Student: The target is a GyrI-like small molecule binding domain-containing protein from Eubacteriales, possibly just one domain of it: MPTTTYIIRFAHRAPTHSAPYEEQEHTTLAAAWESFRFFAEPDSAEVYSQIELVEYRYAEDTERMIARMEFSF

The starting binder is an antibody Fv, numbered sequentially along each chain: VH: QVQLLQGGAGLLKPSETLSLTCAVYGGSVSSSRWSWIRQPPGKGLEWIGEISPRGRSHYNPSLESRISISVDTSKNQVFLRVRFVTAADTAVYFCSGPYVDPSTDDVYNIWGQGTMVTVSS VL: DIVMTQSPLSLPVTPGEPASISCRSSQSLQNEFGVNLIVWYLQKPGQAPHLLIYLASIRLSGVPGRFSGSGSGTDFTLKISRVEVEDVGVYYCMQTFQHPDTFGQGTKLEIK

This is the structural model for those sequences.
């Protein structure tokens, strides 16, 4: 099992019961960062209110914020 | 696996328009952010601009009135145009972009081979 | 524009010895969460640049373990623990914190 994973979380502007947010997992920070950059652009504001990238550590069951993009109107 | 092959004219007269292409092989032009970088002979690197996967461009302010970067998804190519060239635009021009392999999560740094562009004085 | 200043500009080294290249930025490259938005490239003679170090300290796949990046804020360092002949070329730092992306002047590493 990996000791660390990187998670991109997509918060929807209009969350529903069944899809309040979306997640992608990556095994490396480099891949996670590039995927975050791919989605963290103005056009994503049409669907998402926020995209964040977190580091998750399995042993501690803790998260650390790496990046966040908030889409305002 | 993903490769960038550059094309376009390399010798121009002043005031002409520089047109360069960057063909993407082994991947989709829509899957990445693509940048153009240039290097005058014997000098350092200069970032010209980029285009996002959704077609939004950002340009170096020093050049922005004269340049455009675009994508043609049907040809799987990225384009650079530089209008009103002068001798100061003489450089090797590179296209570049990241690629994240979805099966391995490896990140690759992909560059084209470079195109030498000479603008006569 | 963020100015990136490298030192030294020329770095003659004997194979097997360490090398160290400094890059300083005119403003902090660190985001609000402590991530440093700077990369390191090597351009070998006659070739396009290729990326060595991502986000100040992450070595990409295929990059030899003798390369390492460190630093924070405005001061960054690329180190080669034991230089090999194949490491010759020009090393560039580049900030990706804000547009326009800007490069350092380059450090030419050569075998003496």
């Amino acid at each position: 099992m990996p000791t660390t994973t990187y998670i991109i979380r997509f918060a929807h502007r209009a969350p529903t019961h069944s899809a309040p947010y979306e997640e992608q997992e990556h095994t490396t920070l480099a891949a996670a960062w590039e995927s975050f950059r791919f989605f963290a652009e103005p056009d994503s504001a049409e669907v998402y209110s926020q995209i964040e990238l977190v580091e998750y550590r399995y042993a501690e069951d803790t998260e650390r914020m790496i990046a966040r993009m908030e889409f305002s109107f | 696996q993903v490769q960038l092959l550059q094309g376009g004219a390399g010798l121009l007269k002043p005031s002409e328009t520089l047109s360069l292409t960057c063909a993407v092989y082994g991947g989709s032009v829509s899957s990445s952010r693509w940048s153009w970088i240039r290097q005058p002979p014997g000098k350092g690197l200069e970032w010209i601009g980029e285009i996002s996967p959704r077609g939004r461009s950002h340009y170096n302010p020093s050049l922005e009135s004269r340049i455009s970067i675009s994508v043609d998804t049907s040809k799987n190519q990225v384009f650079l145009r530089v209008r009103f060239v002068t001798a100061a635009d003489t450089a090797v021009y590179f296209c570049s972009g990241p690629y994240v392999d979805p099966s391995t999560d490896d990140v690759y740094n992909i560059w084209g081979q470079g195109t030498m562009v000479t603008v006569s004085s | 524009d963020i100015v990136m200043t490298q030192s030294p500009l020329s770095l003659p080294v004997t194979p097997g010895e360490p090398a160290s290249i400094s890059c300083r930025s005119s403003q902090s490259l660190q985001n609000e969460f402590g991530v440093n938005l700077i990369v390191w490239y090597l351009q070998k003679p006659g070739q396009a640049p290729h990326l060595l170090i991502y986000l100040a300290s992450i070595r990409l796949s295929g990059v030899p373990g003798r390369f390492s990046g460190s630093g924070s804020g405005t001061d960054f360092t690329l180190k080669i623990s034991r230089v090999e002949v194949e490491d010759v070329g020009v090393y560039y730092c580049m900030q990706t914190f804000q547009h326009p992306d800007t490069f350092g002047q380059g450090t030419k590493l050569e075998i003496k």

Where does it sit?

Tutor: It covers the target's helical stretch from L29 to F39, with H26, T27 and T28 at one end and E41 through S44 at the other, plus the strand from R64 to R68. Every structure and binding effect here is computed, not measured. Each candidate is compared with the template, the best design so far.

Student: Can you tell me whether heavy-chain D106T damages the interface?

Tutor: No, binding likely holds. Neither side chain at this CDR-H3 position makes steady contact with the target, which may explain the tolerance. The template stays.

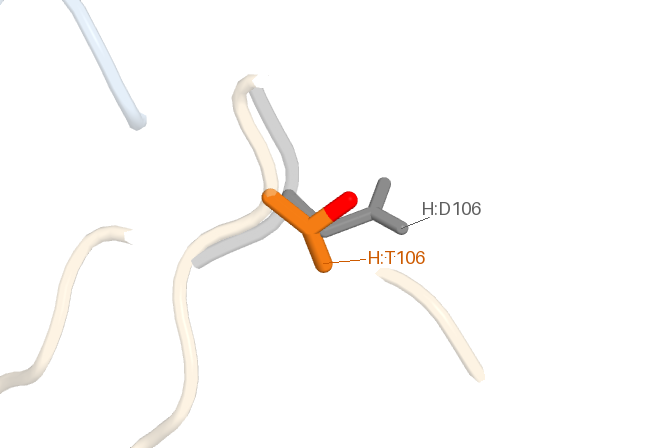
Heavy-chain D106T, with the old side chain gray and the new one orange; target residues, blue in these close-ups, are too distant to appear. In every panel, a dashed line is a polar contact in that particular model; the text counts only contacts that most of the models share.

Student: Assess whether heavy-chain D105Y damages binding.

Tutor: It does; predicted binding suffers. In CDR-H3, D105 hydrogen-bonds to target H26 and T27, including the T27 backbone, and rests against A31. The tyrosine variant cannot be placed reliably, so its contacts are unknown. A bulky ring is probably a poor substitute for a compact hydrogen-bond acceptor.

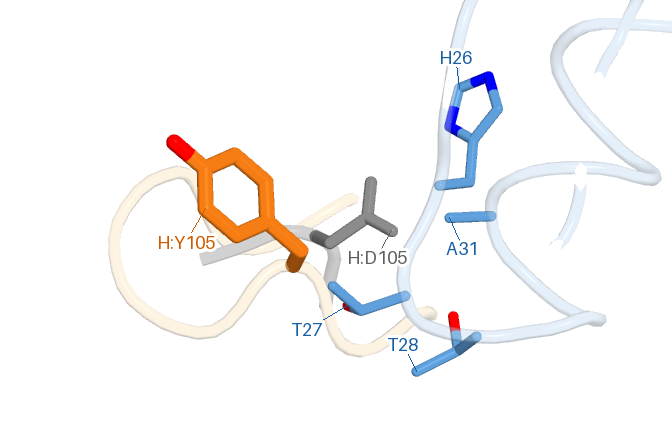
Heavy-chain D105Y with target H26, T27, T28 and A31.

Student: Is heavy-chain V100I expected to keep, gain or lose binding?

Tutor: It is likely to keep it. This CDR-H3 valine lies against target A31 and E34. Isoleucine preserves that and reaches S35, but the extra carbon brings no clear benefit, so valine stays.

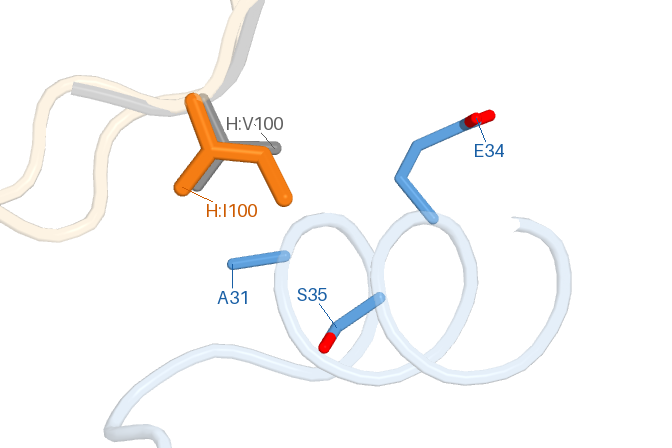
Heavy-chain V100I with target A31, E34 and S35.

Student: Does heavy-chain R56L/D105L with light-chain F33L damage the interface?

Tutor: Yes, binding likely suffers greatly. In the template, heavy-chain R56 forms a salt bridge with target D43, heavy-chain D105 hydrogen-bonds to H26 and T27, and light-chain F33 covers the strand from M65 to R68. Leucines offer neither those polar bonds nor an aromatic face, but the variant's placement is uncertain and no single substitution can be blamed.

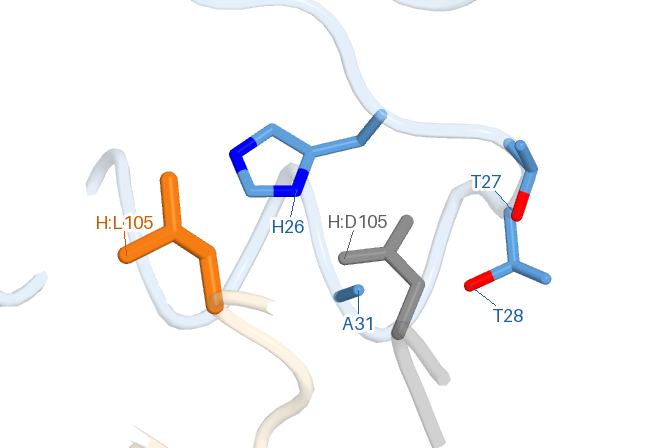
Heavy-chain D105L, with the variant laid onto the template's pose, beside target H26, T27, T28 and A31.

Student: Assess whether heavy-chain H58Y harms binding.

Tutor: It doesn't; predicted binding improves. The CDR-H2 histidine has no steady target contact, while the longer tyrosine just grazes target P42. So light a touch hardly explains the gain, though tyrosine does put a hydroxyl near an acidic loop. This becomes the template.

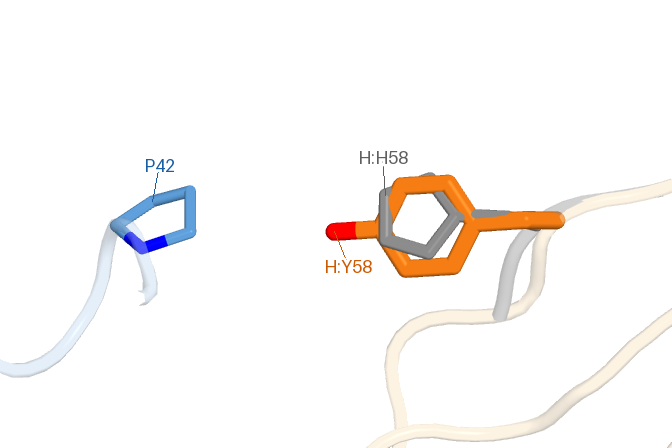
Heavy-chain H58Y with target P42.

Student: Should light-chain V35W keep, gain or lose binding?

Tutor: It is likely to lose binding. In CDR-L1, valine nestles against target W33 and I66. Tryptophan keeps I66 but trades W33 for L29, and both heavy-chain V100 and light-chain Y54 lose hold of target E34. The large ring may be shifting the binder on the helix.

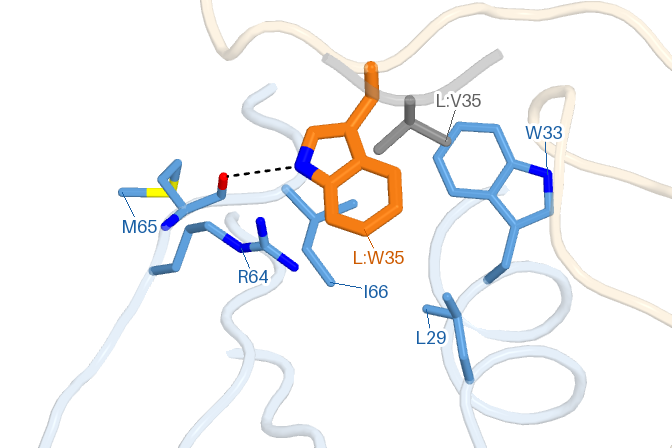
Light-chain V35W with target L29, W33, R64, M65 and I66.

Student: Would heavy-chain P53I damage the interface?

Tutor: Yes, binding likely suffers. Both side chains touch target F38. Heavy-chain R33 and E50 gain salt bridges to target E34 and R37 respectively, while R33 loses its hydrogen bond to the R37 backbone. These contacts don't account for the decline; perhaps proline's rigidity helps shape CDR-H2.

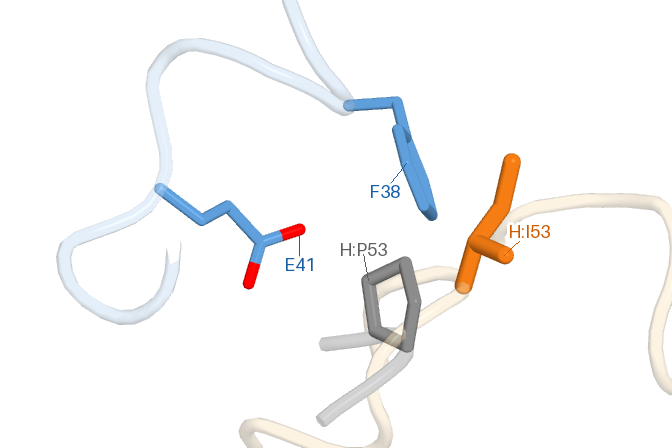
Heavy-chain P53I with target F38 and E41.

Student: Assess whether heavy-chain V107G damages binding.

Tutor: It does; computed binding weakens. This CDR-H3 valine covers target A30 and A31, whereas glycine only brushes A30. Light-chain Y54 also loses target W33 and E34. Alanines leave a shallow nonpolar surface that valine probably fills well, and glycine may loosen the loop too.

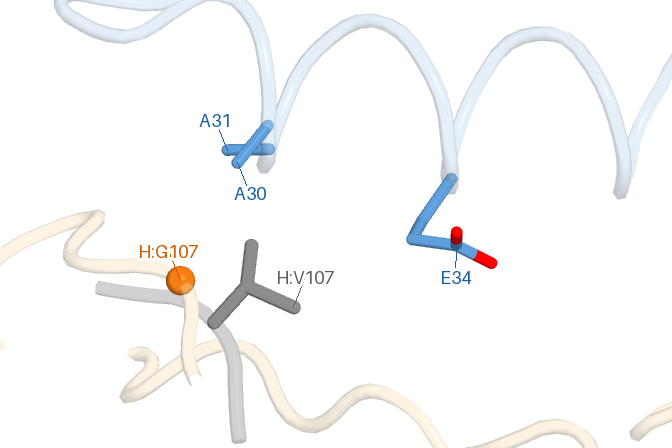
Heavy-chain V107G with target A30, A31 and E34.

Student: Is heavy-chain P98L expected to keep, gain or lose binding?

Tutor: It is likely to gain binding, and becomes the template. Proline and leucine both lie against target E34 from CDR-H3. Heavy-chain R33 gives up its bond to the target R37 backbone and pairs with E34, while heavy-chain E50 pairs with R37. Those bridges also appear with P53I, so they cannot be the whole explanation. Replacing proline may let this loop settle better.

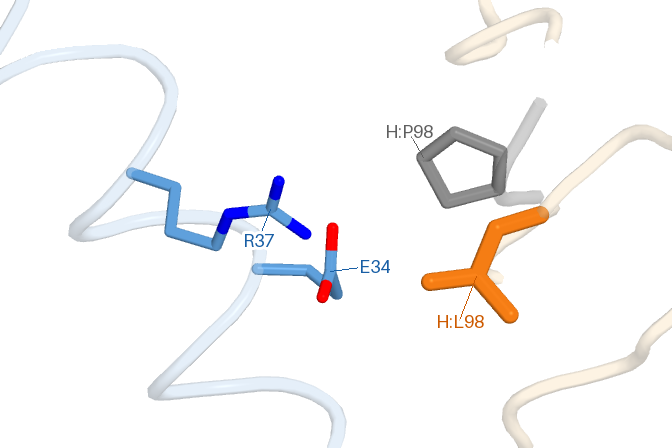
Heavy-chain P98L with target E34 and R37.

Student: Can you tell me whether heavy-chain L98T with light-chain F33Y/V35I damages the interface?

Tutor: No, binding likely holds. Heavy-chain T98 still meets target E34, light-chain Y33 covers M65 through R68, and light-chain I35 touches W33 and I66. Keeping a ring and a branched side chain in CDR-L1 seems to preserve the fit, though individual effects could cancel. The template is unchanged.

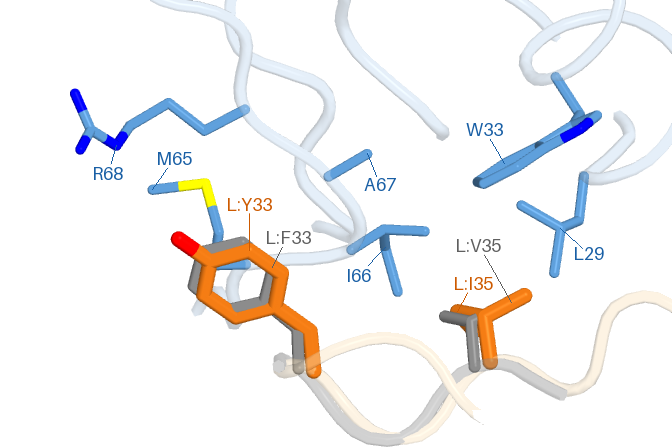
Light-chain F33Y/V35I with target L29, W33, M65, I66, A67 and R68.

Student: Assess whether light-chain Y54V harms binding.

Tutor: It doesn't; predicted binding is stable. This framework tyrosine touches target A30, W33 and E34 and hydrogen-bonds to E34. Valine retains only a faint touch on A30, and heavy-chain R33 switches from target E34 to E41. Tyrosine stays, but its contacts apparently matter less than their extent suggests.

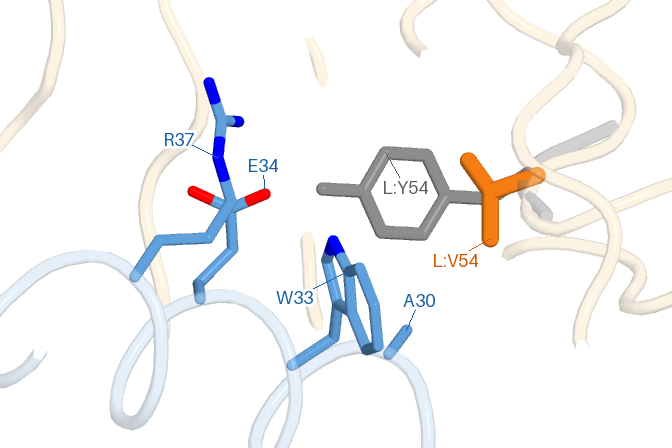
Light-chain Y54V with target A30, W33, E34 and R37.

Student: Should heavy-chain R33V keep, gain or lose binding?

Tutor: It is likely to lose a great deal. The CDR-H1 arginine forms a salt bridge with target E34 and lies along R37 despite their like charges. Valine scarcely reaches R37. Target E41 also loses its contact with heavy-chain R56 and a hydrogen bond that heavy-chain Y58 makes in the current template. A long cation able to reach either E34 or E41 seems to organize this region.

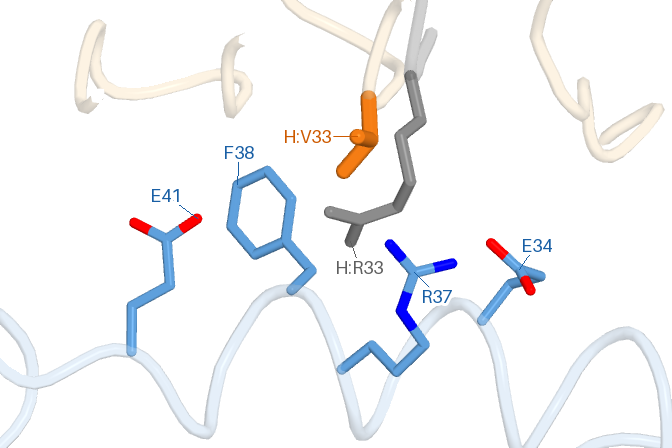
Heavy-chain R33V with target E34, R37, F38 and E41.

Student: Would heavy-chain R54N damage the interface?

Tutor: Yes, binding likely suffers. In the template, this CDR-H2 arginine lies across target F38, E41 and D43, hydrogen-bonding to S44 and the F38 backbone. Asparagine manages only a hydrogen bond to D43. It probably lacks the reach to span this acidic patch.

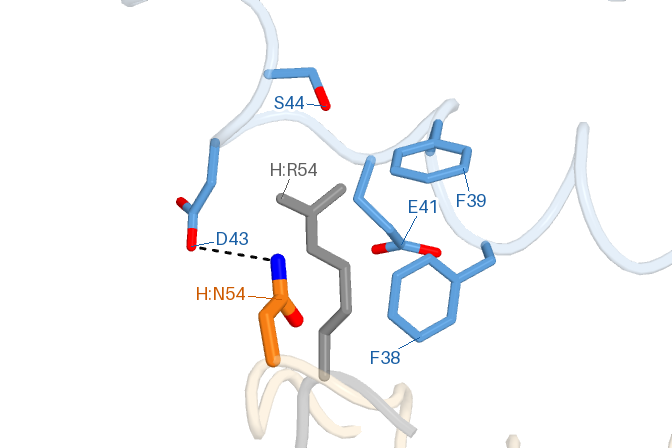
Heavy-chain R54N with target F38, F39, E41, D43 and S44.

Student: Assess whether heavy-chain S32A/R56N/D106T damages binding.

Tutor: It doesn't; predicted binding improves, and all three enter the template. Heavy-chain positions 32 and 106 have no steady target contact before or after. In CDR-H2, N56 replaces arginine's salt bridge to target D43 with hydrogen bonds to E41 and D43. A short amide plausibly suits those carboxylates, but although D106T alone is about neutral on the starting design, nothing isolates the source of the gain.

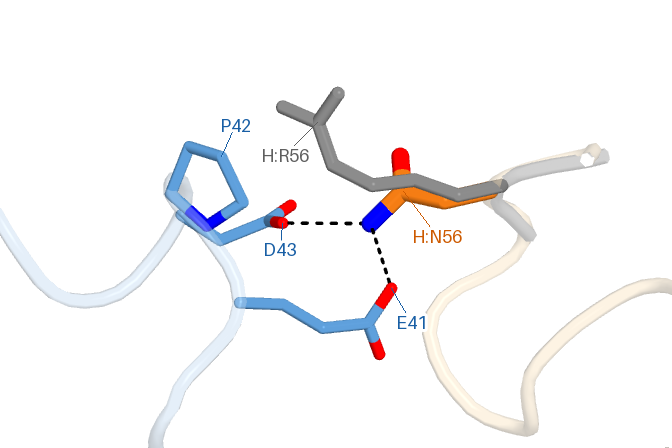
Heavy-chain R56N with target E41, P42 and D43.

Student: Is heavy-chain R54G expected to keep, gain or lose binding?

Tutor: It is likely to lose binding. Glycine gives up arginine's contacts with target F38, E41 and S44 and hardly meets D43. Neighboring heavy-chain N56 loses its hydrogen bond to target D43 as well. Together with R54N, this suggests the position needs arginine's length, its charge or both.

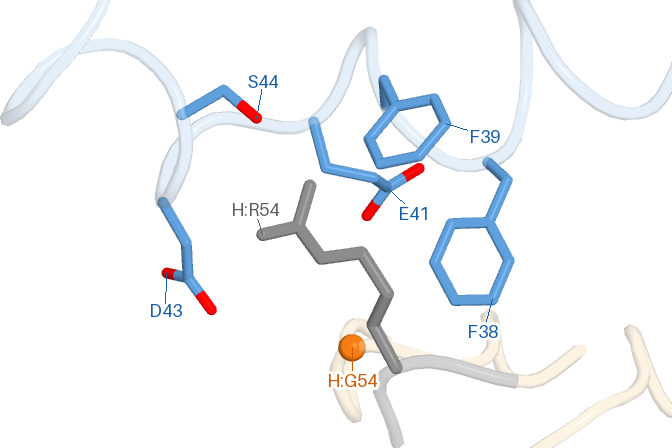
Heavy-chain R54G with target F38, F39, E41, D43 and S44.

Student: Does light-chain F33M damage the interface?

Tutor: Yes, binding likely suffers. The CDR-L1 phenylalanine spans target M65 through R68, while methionine keeps M65 and I66 but misses A67 and R68. A flat ring seems to cover this strand better than a flexible chain, consistent with tyrosine being tolerated in the earlier combination.

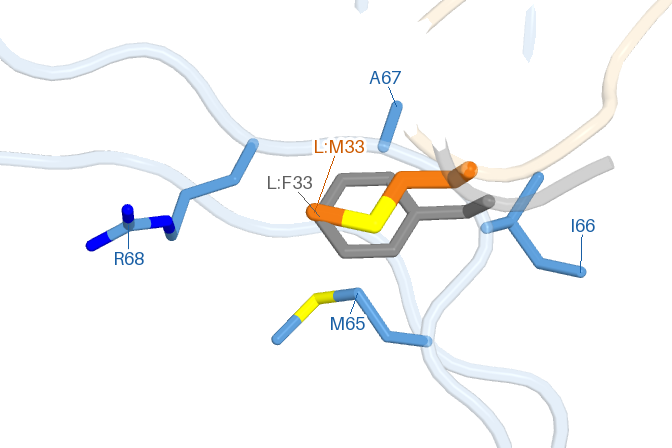
Light-chain F33M with target M65, I66, A67 and R68.

Student: Assess whether light-chain Y54R harms binding.

Tutor: It does; predicted binding falls sharply. Arginine gains a salt bridge to target E34 but drops tyrosine's contacts with A30 and W33, and light-chain I58 loses target L29. Since valine sheds most of tyrosine's contacts without harm, the likelier problem is arginine itself: a long, charged side chain beside a nonpolar patch may push the binder into a poorer position.

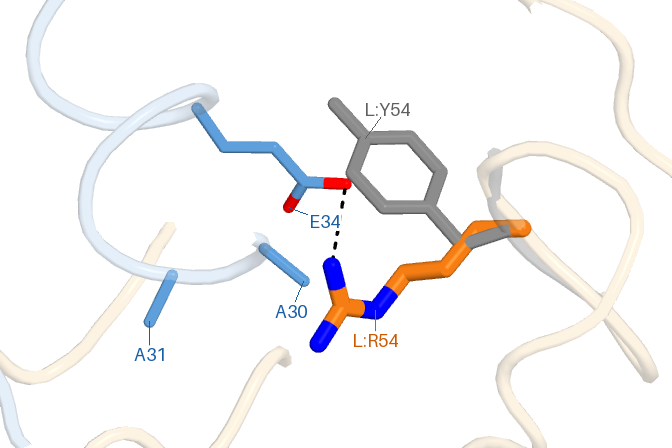
Light-chain Y54R, with the template laid onto the new pose, beside target A30, A31 and E34.

Student: Which design is best overall?

Tutor: The one carrying heavy-chain S32A/R56N/H58Y/P98L/D106T, with the light chain unchanged. Its predicted binding is far better than the starting design's, and its interface is modelled with confidence: VH: QVQLLQGGAGLLKPSETLSLTCAVYGGSVSSARWSWIRQPPGKGLEWIGEISPRGNSYYNPSLESRISISVDTSKNQVFLRVRFVTAADTAVYFCSGLYVDPSTDTVYNIWGQGTMVTVSS VL: DIVMTQSPLSLPVTPGEPASISCRSSQSLQNEFGVNLIVWYLQKPGQAPHLLIYLASIRLSGVPGRFSGSGSGTDFTLKISRVEVEDVGVYYCMQTFQHPDTFGQGTKLEIK

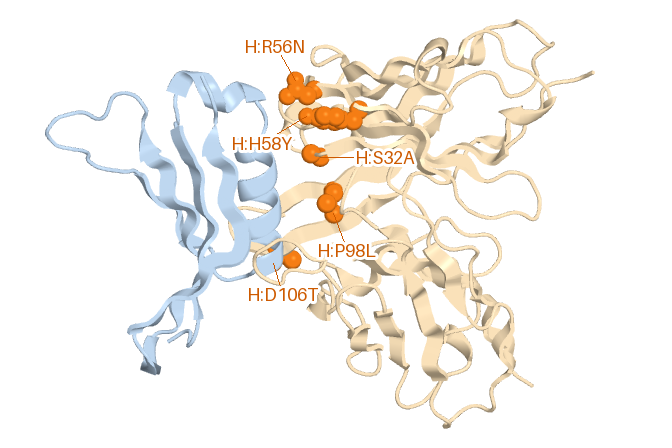
The final complex, with the target pale blue, the binder pale orange and the side chains that differ from the start as orange spheres.

Student: What does this target want from a binder?

Tutor: Along the target's acidic stretch from E34 to D43, the predictions favor long cations at heavy-chain 33 and 54, with proline retained at 53. They also favor heavy-chain Y58 and, as part of a combination, N56, both hydrogen-bonding to target E41 in the final model.

In CDR-H3, they favor aspartate at 105 against target H26 through T28, and modest aliphatic side chains along the helix: leucine over proline at 98, valine or isoleucine at 100, and valine at 107.

On the light chain, they favor an aromatic ring at 33 over the target strand, a small branched residue at 35 against target W33 and I66, and an uncharged residue at 54.

They argue against shortening heavy-chain R33, R54 or V107, putting bulky rings at heavy-chain 105 or light-chain 35, and placing arginine at light-chain 54, where even a new salt bridge accompanies much weaker predicted binding.